# Reshaping a nanobody interface against a DUF5615 protein

The target is a DUF5615 domain-containing protein from Planctomycetota. The site addressed by the binder, a nanobody, combines a largely nonpolar helix face with a short strand flanked by charged and polar residues.

Target sequence: MSQLRFFLDEDVYAAVAVALRRAGVDAVSTPEAGRLGESDESQLSWATAAGRAIVTFNVAHFARLHAECLQQGRDHAGIVVSAQRPVGETLRRLLALANAIDGDRMKNRLEFLSDW

Starting nanobody sequence: DVQLVESGGGLVQPGGSLRLSCAASGFTSSIFLEGWFRQAPGKEREFIGAINKSGDEAFYAVSVKGRFTISRDNSKNTLYLQMNSLRPEDTAVYYCAAETRASPNSPDKLYWGQGTLVTVSS

Modelled complex:
């Protein structure tokens, strides 16, 4: 079973990716991937090709993209949505999620960080 | 078979209120009611809002924020949409969406209800 890996959308503070890696969770931020300015759909496609669940504060757009993917039979590697949160809280909840769900189980799922 | 039944639609004057319900039945696995969408005549389906599993955090499209409230009753597998300060541009068929969290080896499946019509007209 593969550990859940993350890609952090542009609106998530990049320090969260560093903190996740220090805690043993594979994570990459949008600046680190050189993807600043990419559309939400492009970000989801890239994260999916990389085998990473995308983490975003843009709930409305990614909830719509998730529903579209399921309706069209398009796969994604997972989507984690959240309201804006402090770095420490975001980190704690992502660690809880990664401890509970592996990458195979995250495929095609939408998770609200507020539930973790 | 999973069934989603929306109800509560109707004709209302501008400034009025309606409460929509979406009830899920017929599921054999965990079901998650994702939220509400609407489709006006000749337009694409529009996301309205979503709510987390515990029901304590909801998110809304800009067009409805401050006027609409989503809630859920997990004991009844029911999602609600309270619509206040209704405007003619809110006229649409309103749908709820749900997905099953079936097995580790089955893809999630998205279900839509039949929709309930809301007409806002003087």

All structures and binding effects described here are computed, not measured. Numbering runs sequentially along each chain and follows no antibody scheme.

At the start, binder Phe32, Ala50, Asn52 and Phe59 gather around target Phe112, while the binder's CDR2 loop hydrogen bonds to target Ser114 and Asp115. CDR3 reaches both the target's strand, at Arg109 and Leu110, and its helix, around His66 and Leu70. Each candidate is built on and compared with the baseline, meaning the best design so far.

## Ser54Asn + Phe59Trp

What happens when Ser54Asn + Phe59Trp enlarges two CDR2 side chains? The pair is predicted to diminish binding, so the starting design remains the baseline. Binder Asn54 keeps the backbone hydrogen bond to target Asp115 and adds a side-chain bond. Trp59 still meets target Val59, Ser82 and Phe112 but loses Ala83, and binder Glu99 slips off target Leu70. An extra hydrogen bond need not mean a net gain.

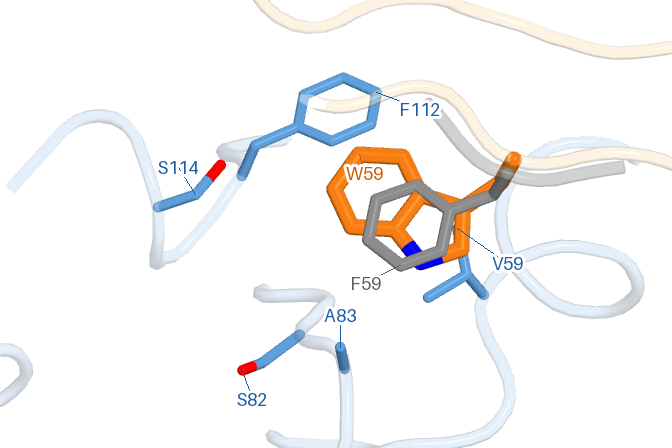
Phe59Trp is shown with the old side chain in gray, the new one in orange, and target Val59, Ser82, Ala83, Phe112 and Ser114 in blue. In every panel, a dashed line is a polar contact in that particular model; only those that persist from model to model count as bonds in the text.

## Phe32Leu + Glu57Gly

How does the interface respond to Phe32Leu + Glu57Gly? This candidate is predicted to diminish binding sharply and is dropped. In the baseline, binder Phe32 rests against target Phe112, while Glu57 forms a salt bridge with target Arg85 and a hydrogen bond with Ser114. Losing the ring or the carboxylate could matter, but the candidate cannot be placed reliably on the target.

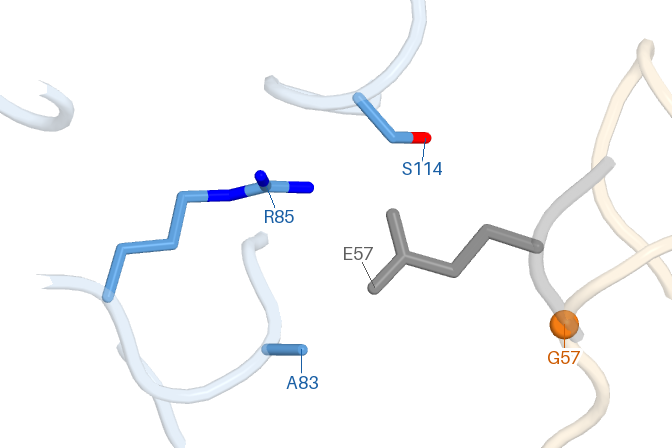
Glu57Gly is shown with target Ala83, Arg85 and Ser114.

## Asn52Gly

What does removing a side chain through Asn52Gly do? It is predicted to diminish binding, and the baseline stands. Binder Asn52 lies against target Phe112 and hydrogen bonds to Ser114 and Asp115. Glycine has no amide to offer these residues, a likely explanation, although its own arrangement is uncertain.

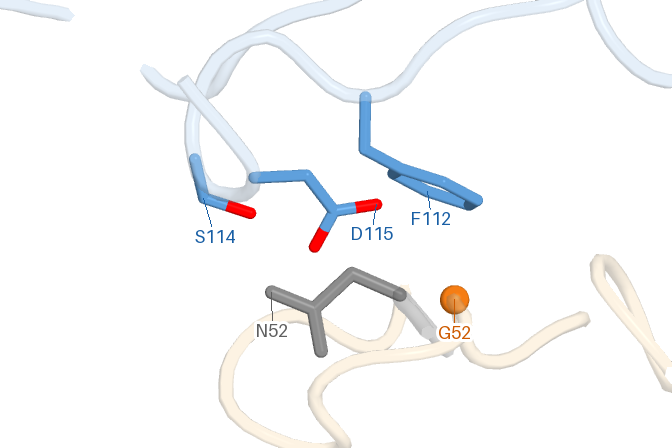
Asn52Gly appears beside target Phe112, Ser114 and Asp115.

## Pro104Gln

Does Pro104Gln, in CDR3, make a difference? Predicted binding is essentially unchanged, and the substitution is not adopted. Proline touches target Arg105, whereas glutamine finds no lasting partner, and binder Glu99 loses its contact with target Leu70. Neither contact seems decisive here.

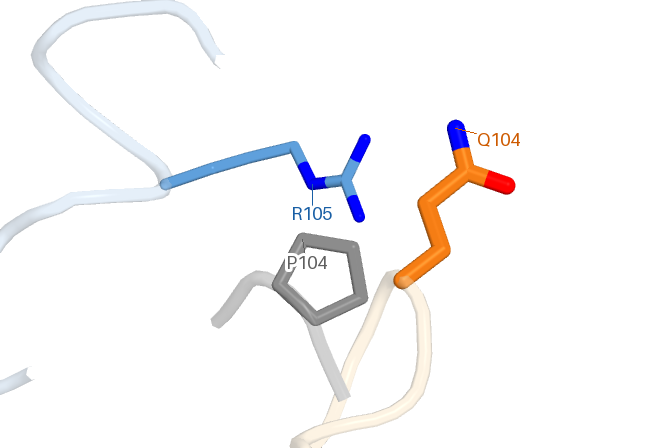
Pro104Gln is drawn with target Arg105.

## Ser54Met + Glu57Leu

What if Ser54Met + Glu57Leu makes CDR2 more hydrophobic? The combination is predicted to diminish binding and is set aside. The original residues engage a polar patch made of target Arg85, Ser114 and Asp115, and leucine cannot reproduce glutamate's salt bridge. Nonpolar groups may suit this patch poorly, though there is no dependable structure to confirm it.

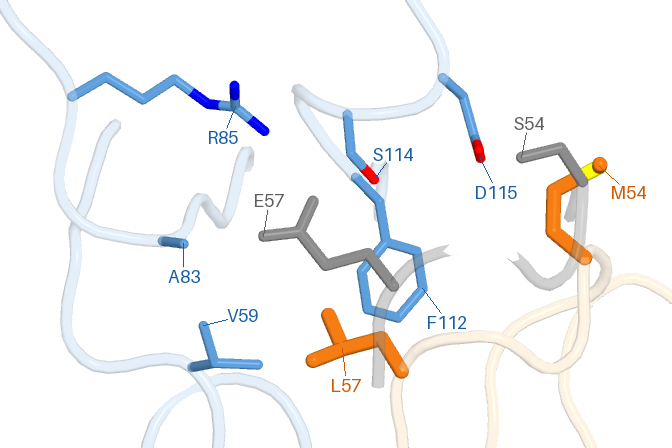
Ser54Met + Glu57Leu is shown near target Arg85, Phe112, Ser114 and Asp115.

## Phe59Ile

How does Phe59Ile, which trades a ring for a branched chain, fare? It is predicted to diminish binding, so phenylalanine stays. Isoleucine retains target Val59 and Phe112 and reaches Ala63, but gives up Ser82 and Ala83. Elsewhere, packing against target Phe112, Leu70 and Ala67 thins, although binder Asp108 gains a salt bridge to target Arg109. Shape appears to matter as well as hydrophobicity.

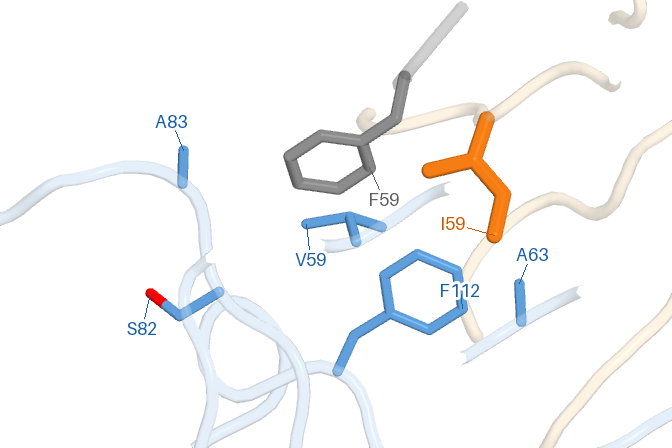
Phe59Ile appears among target Val59, Ala63, Ser82, Ala83 and Phe112.

## Pro104Val

What comes of the small nonpolar side chain in Pro104Val? It is predicted to leave binding about the same, and the baseline keeps proline. Like glutamine, valine lets go of target Arg105 without settling against anything else, which suggests that this side chain contributes little.

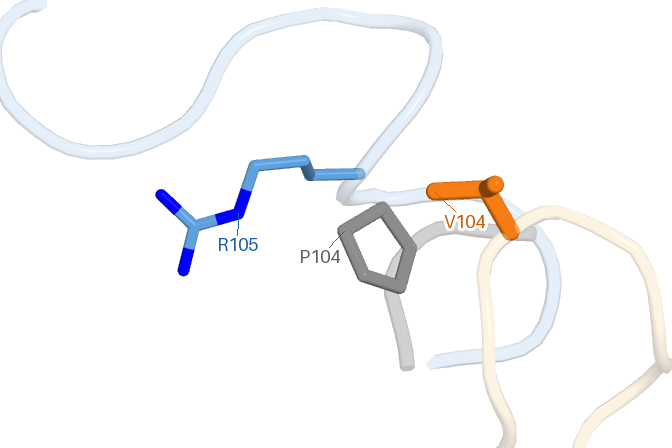
Pro104Val is drawn with target Arg105.

## Phe59Trp + Arg101Tyr

Where does Phe59Trp + Arg101Tyr lead? Together they are predicted to diminish binding, and neither is kept. Binder Tyr101 replaces a close approach of like charges with a hydrogen bond to target Arg109, but forfeits arginine's bond to the backbone of target Leu110. Trp59 touches target Val59 and Ala60, having left Ser82, Ala83 and Phe112. Either loss could outweigh the relief of repulsion.

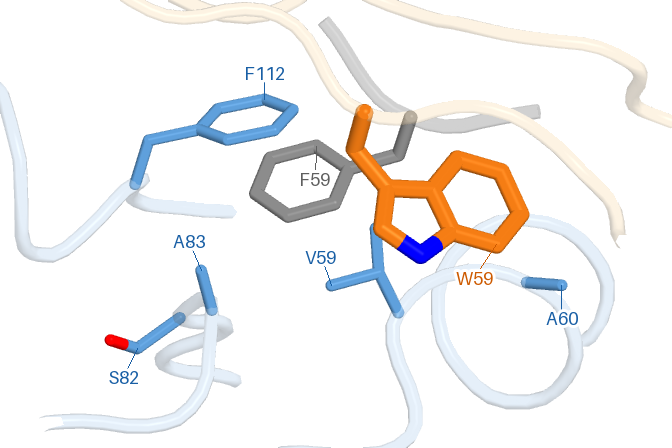
Phe59Trp is shown with target Val59, Ala60, Ser82, Ala83 and Phe112.

## Asn52Lys + Arg101Thr

What follows when Asn52Lys + Arg101Thr moves a positive charge from CDR3 to CDR2? The change is predicted to diminish binding greatly and is discarded. It removes the amide that bonds to target Ser114 and Asp115, along with the arginine that reaches the backbone of target Leu110. With no trustworthy placement of the candidate, the cost cannot be traced to either.

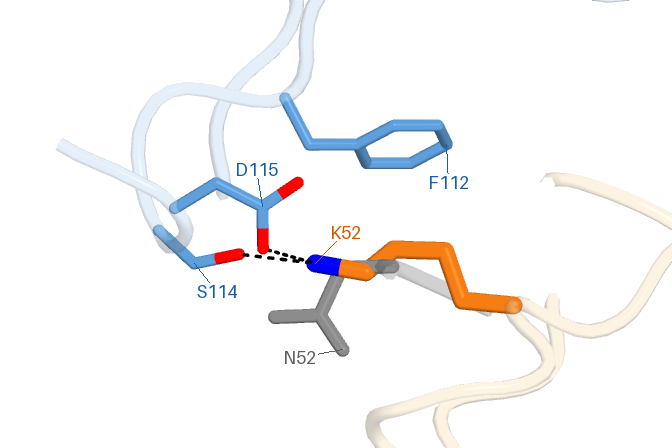
Asn52Lys appears beside target Phe112, Ser114 and Asp115.

## Asn52Arg + Thr100Val

What is the effect of Asn52Arg + Thr100Val? The pair is predicted to boost binding greatly and becomes the baseline. Binder Arg52 preserves the packing on target Phe112 and the hydrogen bond to Ser114, and its guanidinium group forms a salt bridge with Asp115. Binder position 100 has no stable target contact before or after.

The nanobody also shifts. Its Phe59 gains target Ala60 and Ala63, and its Pro104 backbone bonds to target Arg109, while binder Phe47, Ala50 and Lys53 give up contacts. The salt bridge is an appealing explanation, but Val100 could contribute indirectly.

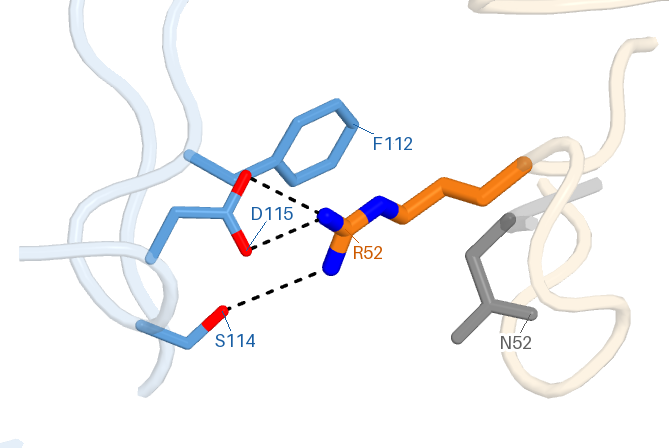
Asn52Arg is shown with target Phe112, Ser114 and Asp115, with the Asn52 binder overlaid on the Arg52 pose.

## Arg52Tyr + Arg101Ala

How does replacing two arginines through Arg52Tyr + Arg101Ala play out? It is predicted to diminish binding severely, so both arginines remain. In the baseline, binder Arg52 pairs with target Asp115, and Arg101 now pairs with target Glu111. Neither replacement can form a salt bridge, a plausible cause, though the candidate's position on the target is unresolved.

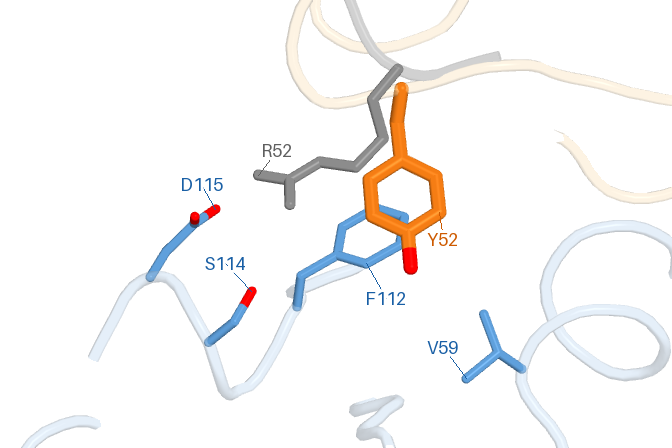
Arg52Tyr is overlaid on the earlier design's pose beside target Val59, Phe112, Ser114 and Asp115.

## Phe32His + Glu99Ile

What happens when Phe32His + Glu99Ile makes CDR1 more polar and CDR3 less so? This candidate is predicted to boost binding and is carried forward. Binder His32 stays against target Phe112 and adds a hydrogen bond to the backbone of target Leu110. Ile99 gives up glutamate's contacts with target His66 but keeps Leu70, a natural partner for a nonpolar chain.

Binder Asp108 now bonds to target His66, and the binder's Ser106 backbone bonds to target Arg109. The credit belongs to the pair, since neither substitution is tested alone.

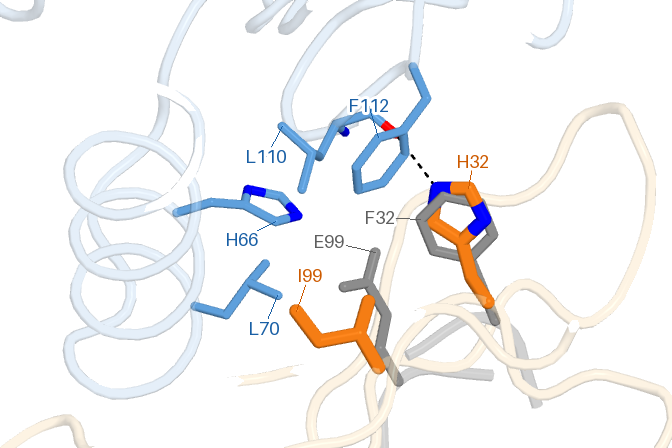
Phe32His + Glu99Ile is shown with target His66, Leu70, Leu110 and Phe112.

## Asp108Gln

How does the longer, neutral side chain of Asp108Gln compare? It is predicted to diminish binding, and aspartate is retained. Glutamine still hydrogen bonds to target His66 and the Leu110 backbone, but loses target Leu70 and the backbone pairing with target Asn108. Binder Arg101 also loses contacts along the strand. Despite gains on the helix, the substitution seems to unsettle CDR3.

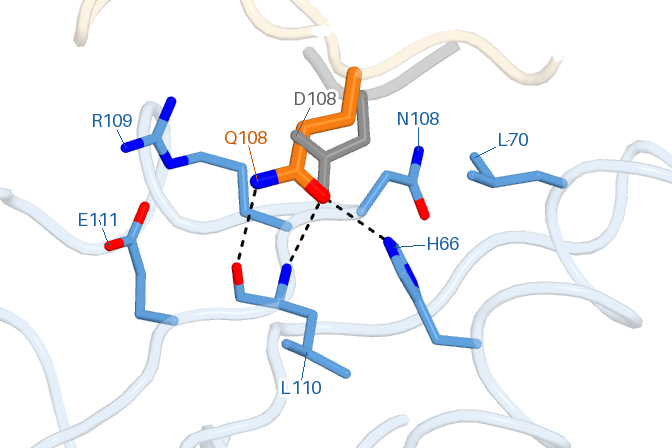
Asp108Gln appears among target His66, Leu70, Asn108, Arg109, Leu110 and Glu111.

## Phe59Glu + Lys109Asn

What does the more negative charge of Phe59Glu + Lys109Asn bring? The pair is predicted to diminish binding steeply and is rejected. Binder Phe59 nestles among target Val59, Ala60, Ala63 and Phe112, whereas glutamate only grazes Val59. Binder position 109 just brushes target Leu70 either way. Putting a charge at the nonpolar patch is the likelier cause, although it is not isolated.

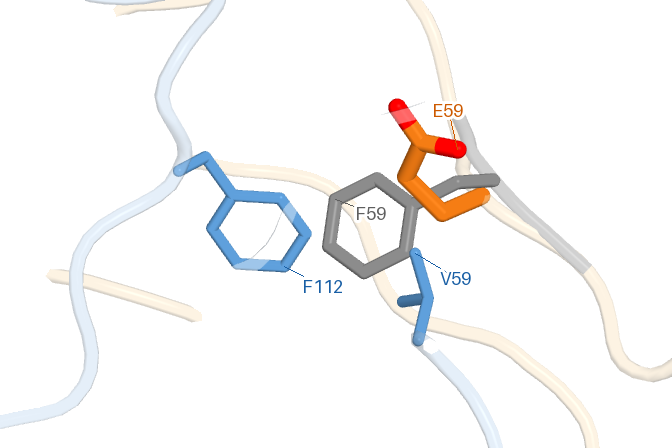
Phe59Glu is shown with target Val59 and Phe112, with the Phe59 binder overlaid on the Glu59 pose.

## Ser106Glu + Asp108Val

What if Ser106Glu + Asp108Val relocates an acidic group within CDR3? The move is predicted to diminish binding by a wide margin, leaving the baseline in place. Binder Glu106 keeps the backbone bond to target Arg109. Val108 still touches target Leu70 and Arg109, but the hydrogen bonds to His66, Asn108 and Leu110 disappear, as does binder Arg101's bond to the strand. The loss of this network probably matters.

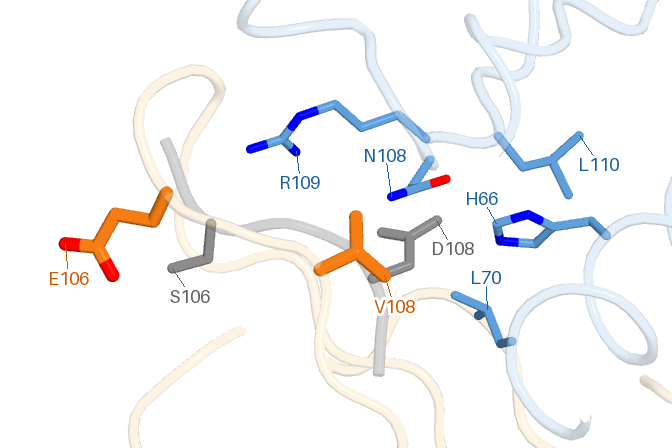
Ser106Glu + Asp108Val is drawn with target His66, Leu70, Asn108, Arg109 and Leu110.

## Arg52Asn

What does restoring the starting residue with Arg52Asn reveal? The reversal is predicted to diminish binding, so arginine stays. Asparagine hydrogen bonds to target Ser114 and Asp115 but lacks the salt bridge. Binder Glu57 regains target Arg85 and Ser114, while binder His32 leaves target Phe112. This single substitution shows that Arg52 makes its own predicted contribution, plausibly through reach and charge together.

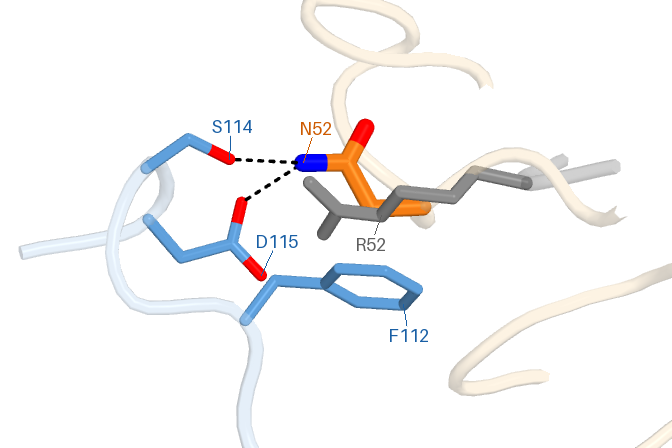
Arg52Asn appears beside target Phe112, Ser114 and Asp115.

## Arg52Leu + Lys109Leu

How do the leucines of Arg52Leu + Lys109Leu perform? They are predicted to diminish binding heavily and are not kept. Binder Leu52 touches target Phe112 but cannot bond to Ser114 or Asp115, and Leu109 loses lysine's faint contact with target Leu70. Binder His32 also disengages from the strand, and Phe59 from target Val59. Packing alone seems insufficient at position 52.

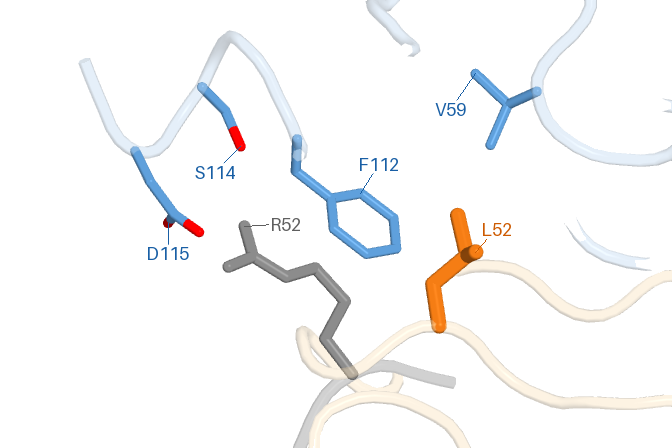
Arg52Leu is shown with target Val59, Phe112, Ser114 and Asp115.

## Leu110Ile

Does moving a methyl branch through Leu110Ile in the binder's CDR3 matter? It is predicted to boost binding, and this candidate becomes the baseline. Leucine lies against target Leu70 and Gln71, whereas isoleucine lies against Ala67 and Leu70. Branching nearer the backbone may fit this nonpolar stretch of helix more closely.

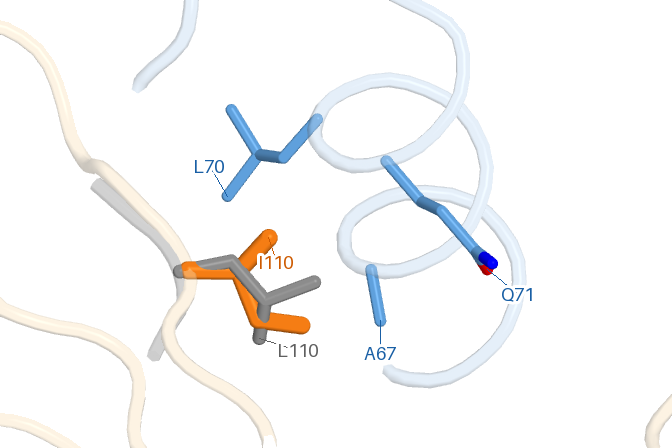
Binder Leu110Ile is drawn with target Ala67, Leu70 and Gln71.

## Phe32His + Asn52Arg + Glu99Ile + Thr100Val + Leu110Ile

The best design overall carries these five substitutions, which together are predicted to boost binding greatly over the start. Its interface is modelled with confidence.

Final nanobody sequence: DVQLVESGGGLVQPGGSLRLSCAASGFTSSIHLEGWFRQAPGKEREFIGAIRKSGDEAFYAVSVKGRFTISRDNSKNTLYLQMNSLRPEDTAVYYCAAIVRASPNSPDKIYWGQGTLVTVSS

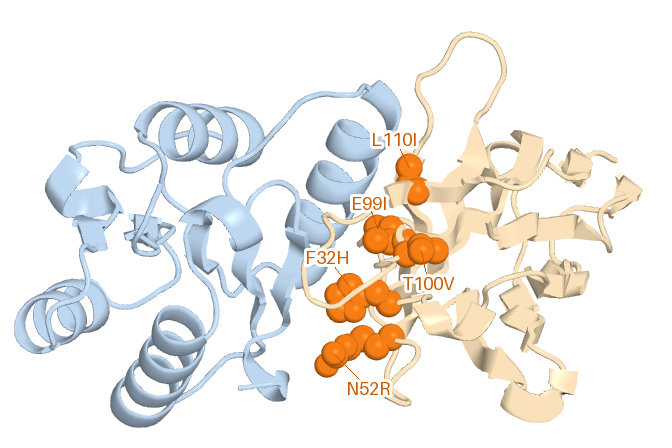
The whole final complex shows the target in pale blue, the binder in pale orange, and side chains that differ from the start as orange spheres.

## What this target wants from a binder

Around target Phe112, the predictions favor close packing edged with polar bonds. Binder Phe59 covers the nonpolar patch, and Arg52 reaches on to target Ser114 and Asp115. His32, adopted together with Ile99, offers a ring that can also bond to the target's backbone.

Along the helix, they favor branched nonpolar side chains, with binder Ile99 and Ile110 against target Ala67 and Leu70. Between helix and strand, they favor the short, acidic binder Asp108, which links target His66 to the strand backbone. Binder Arg101 pairs with target Glu111 and seems worth keeping despite nearby target Arg109, though it is only ever replaced alongside another residue. Binder position 104 tolerates glutamine or valine.

The predictions disfavor candidates that strip the polar bonds from binder position 52, change the shape or charge of Phe59, or make Asp108 longer and neutral or nonpolar.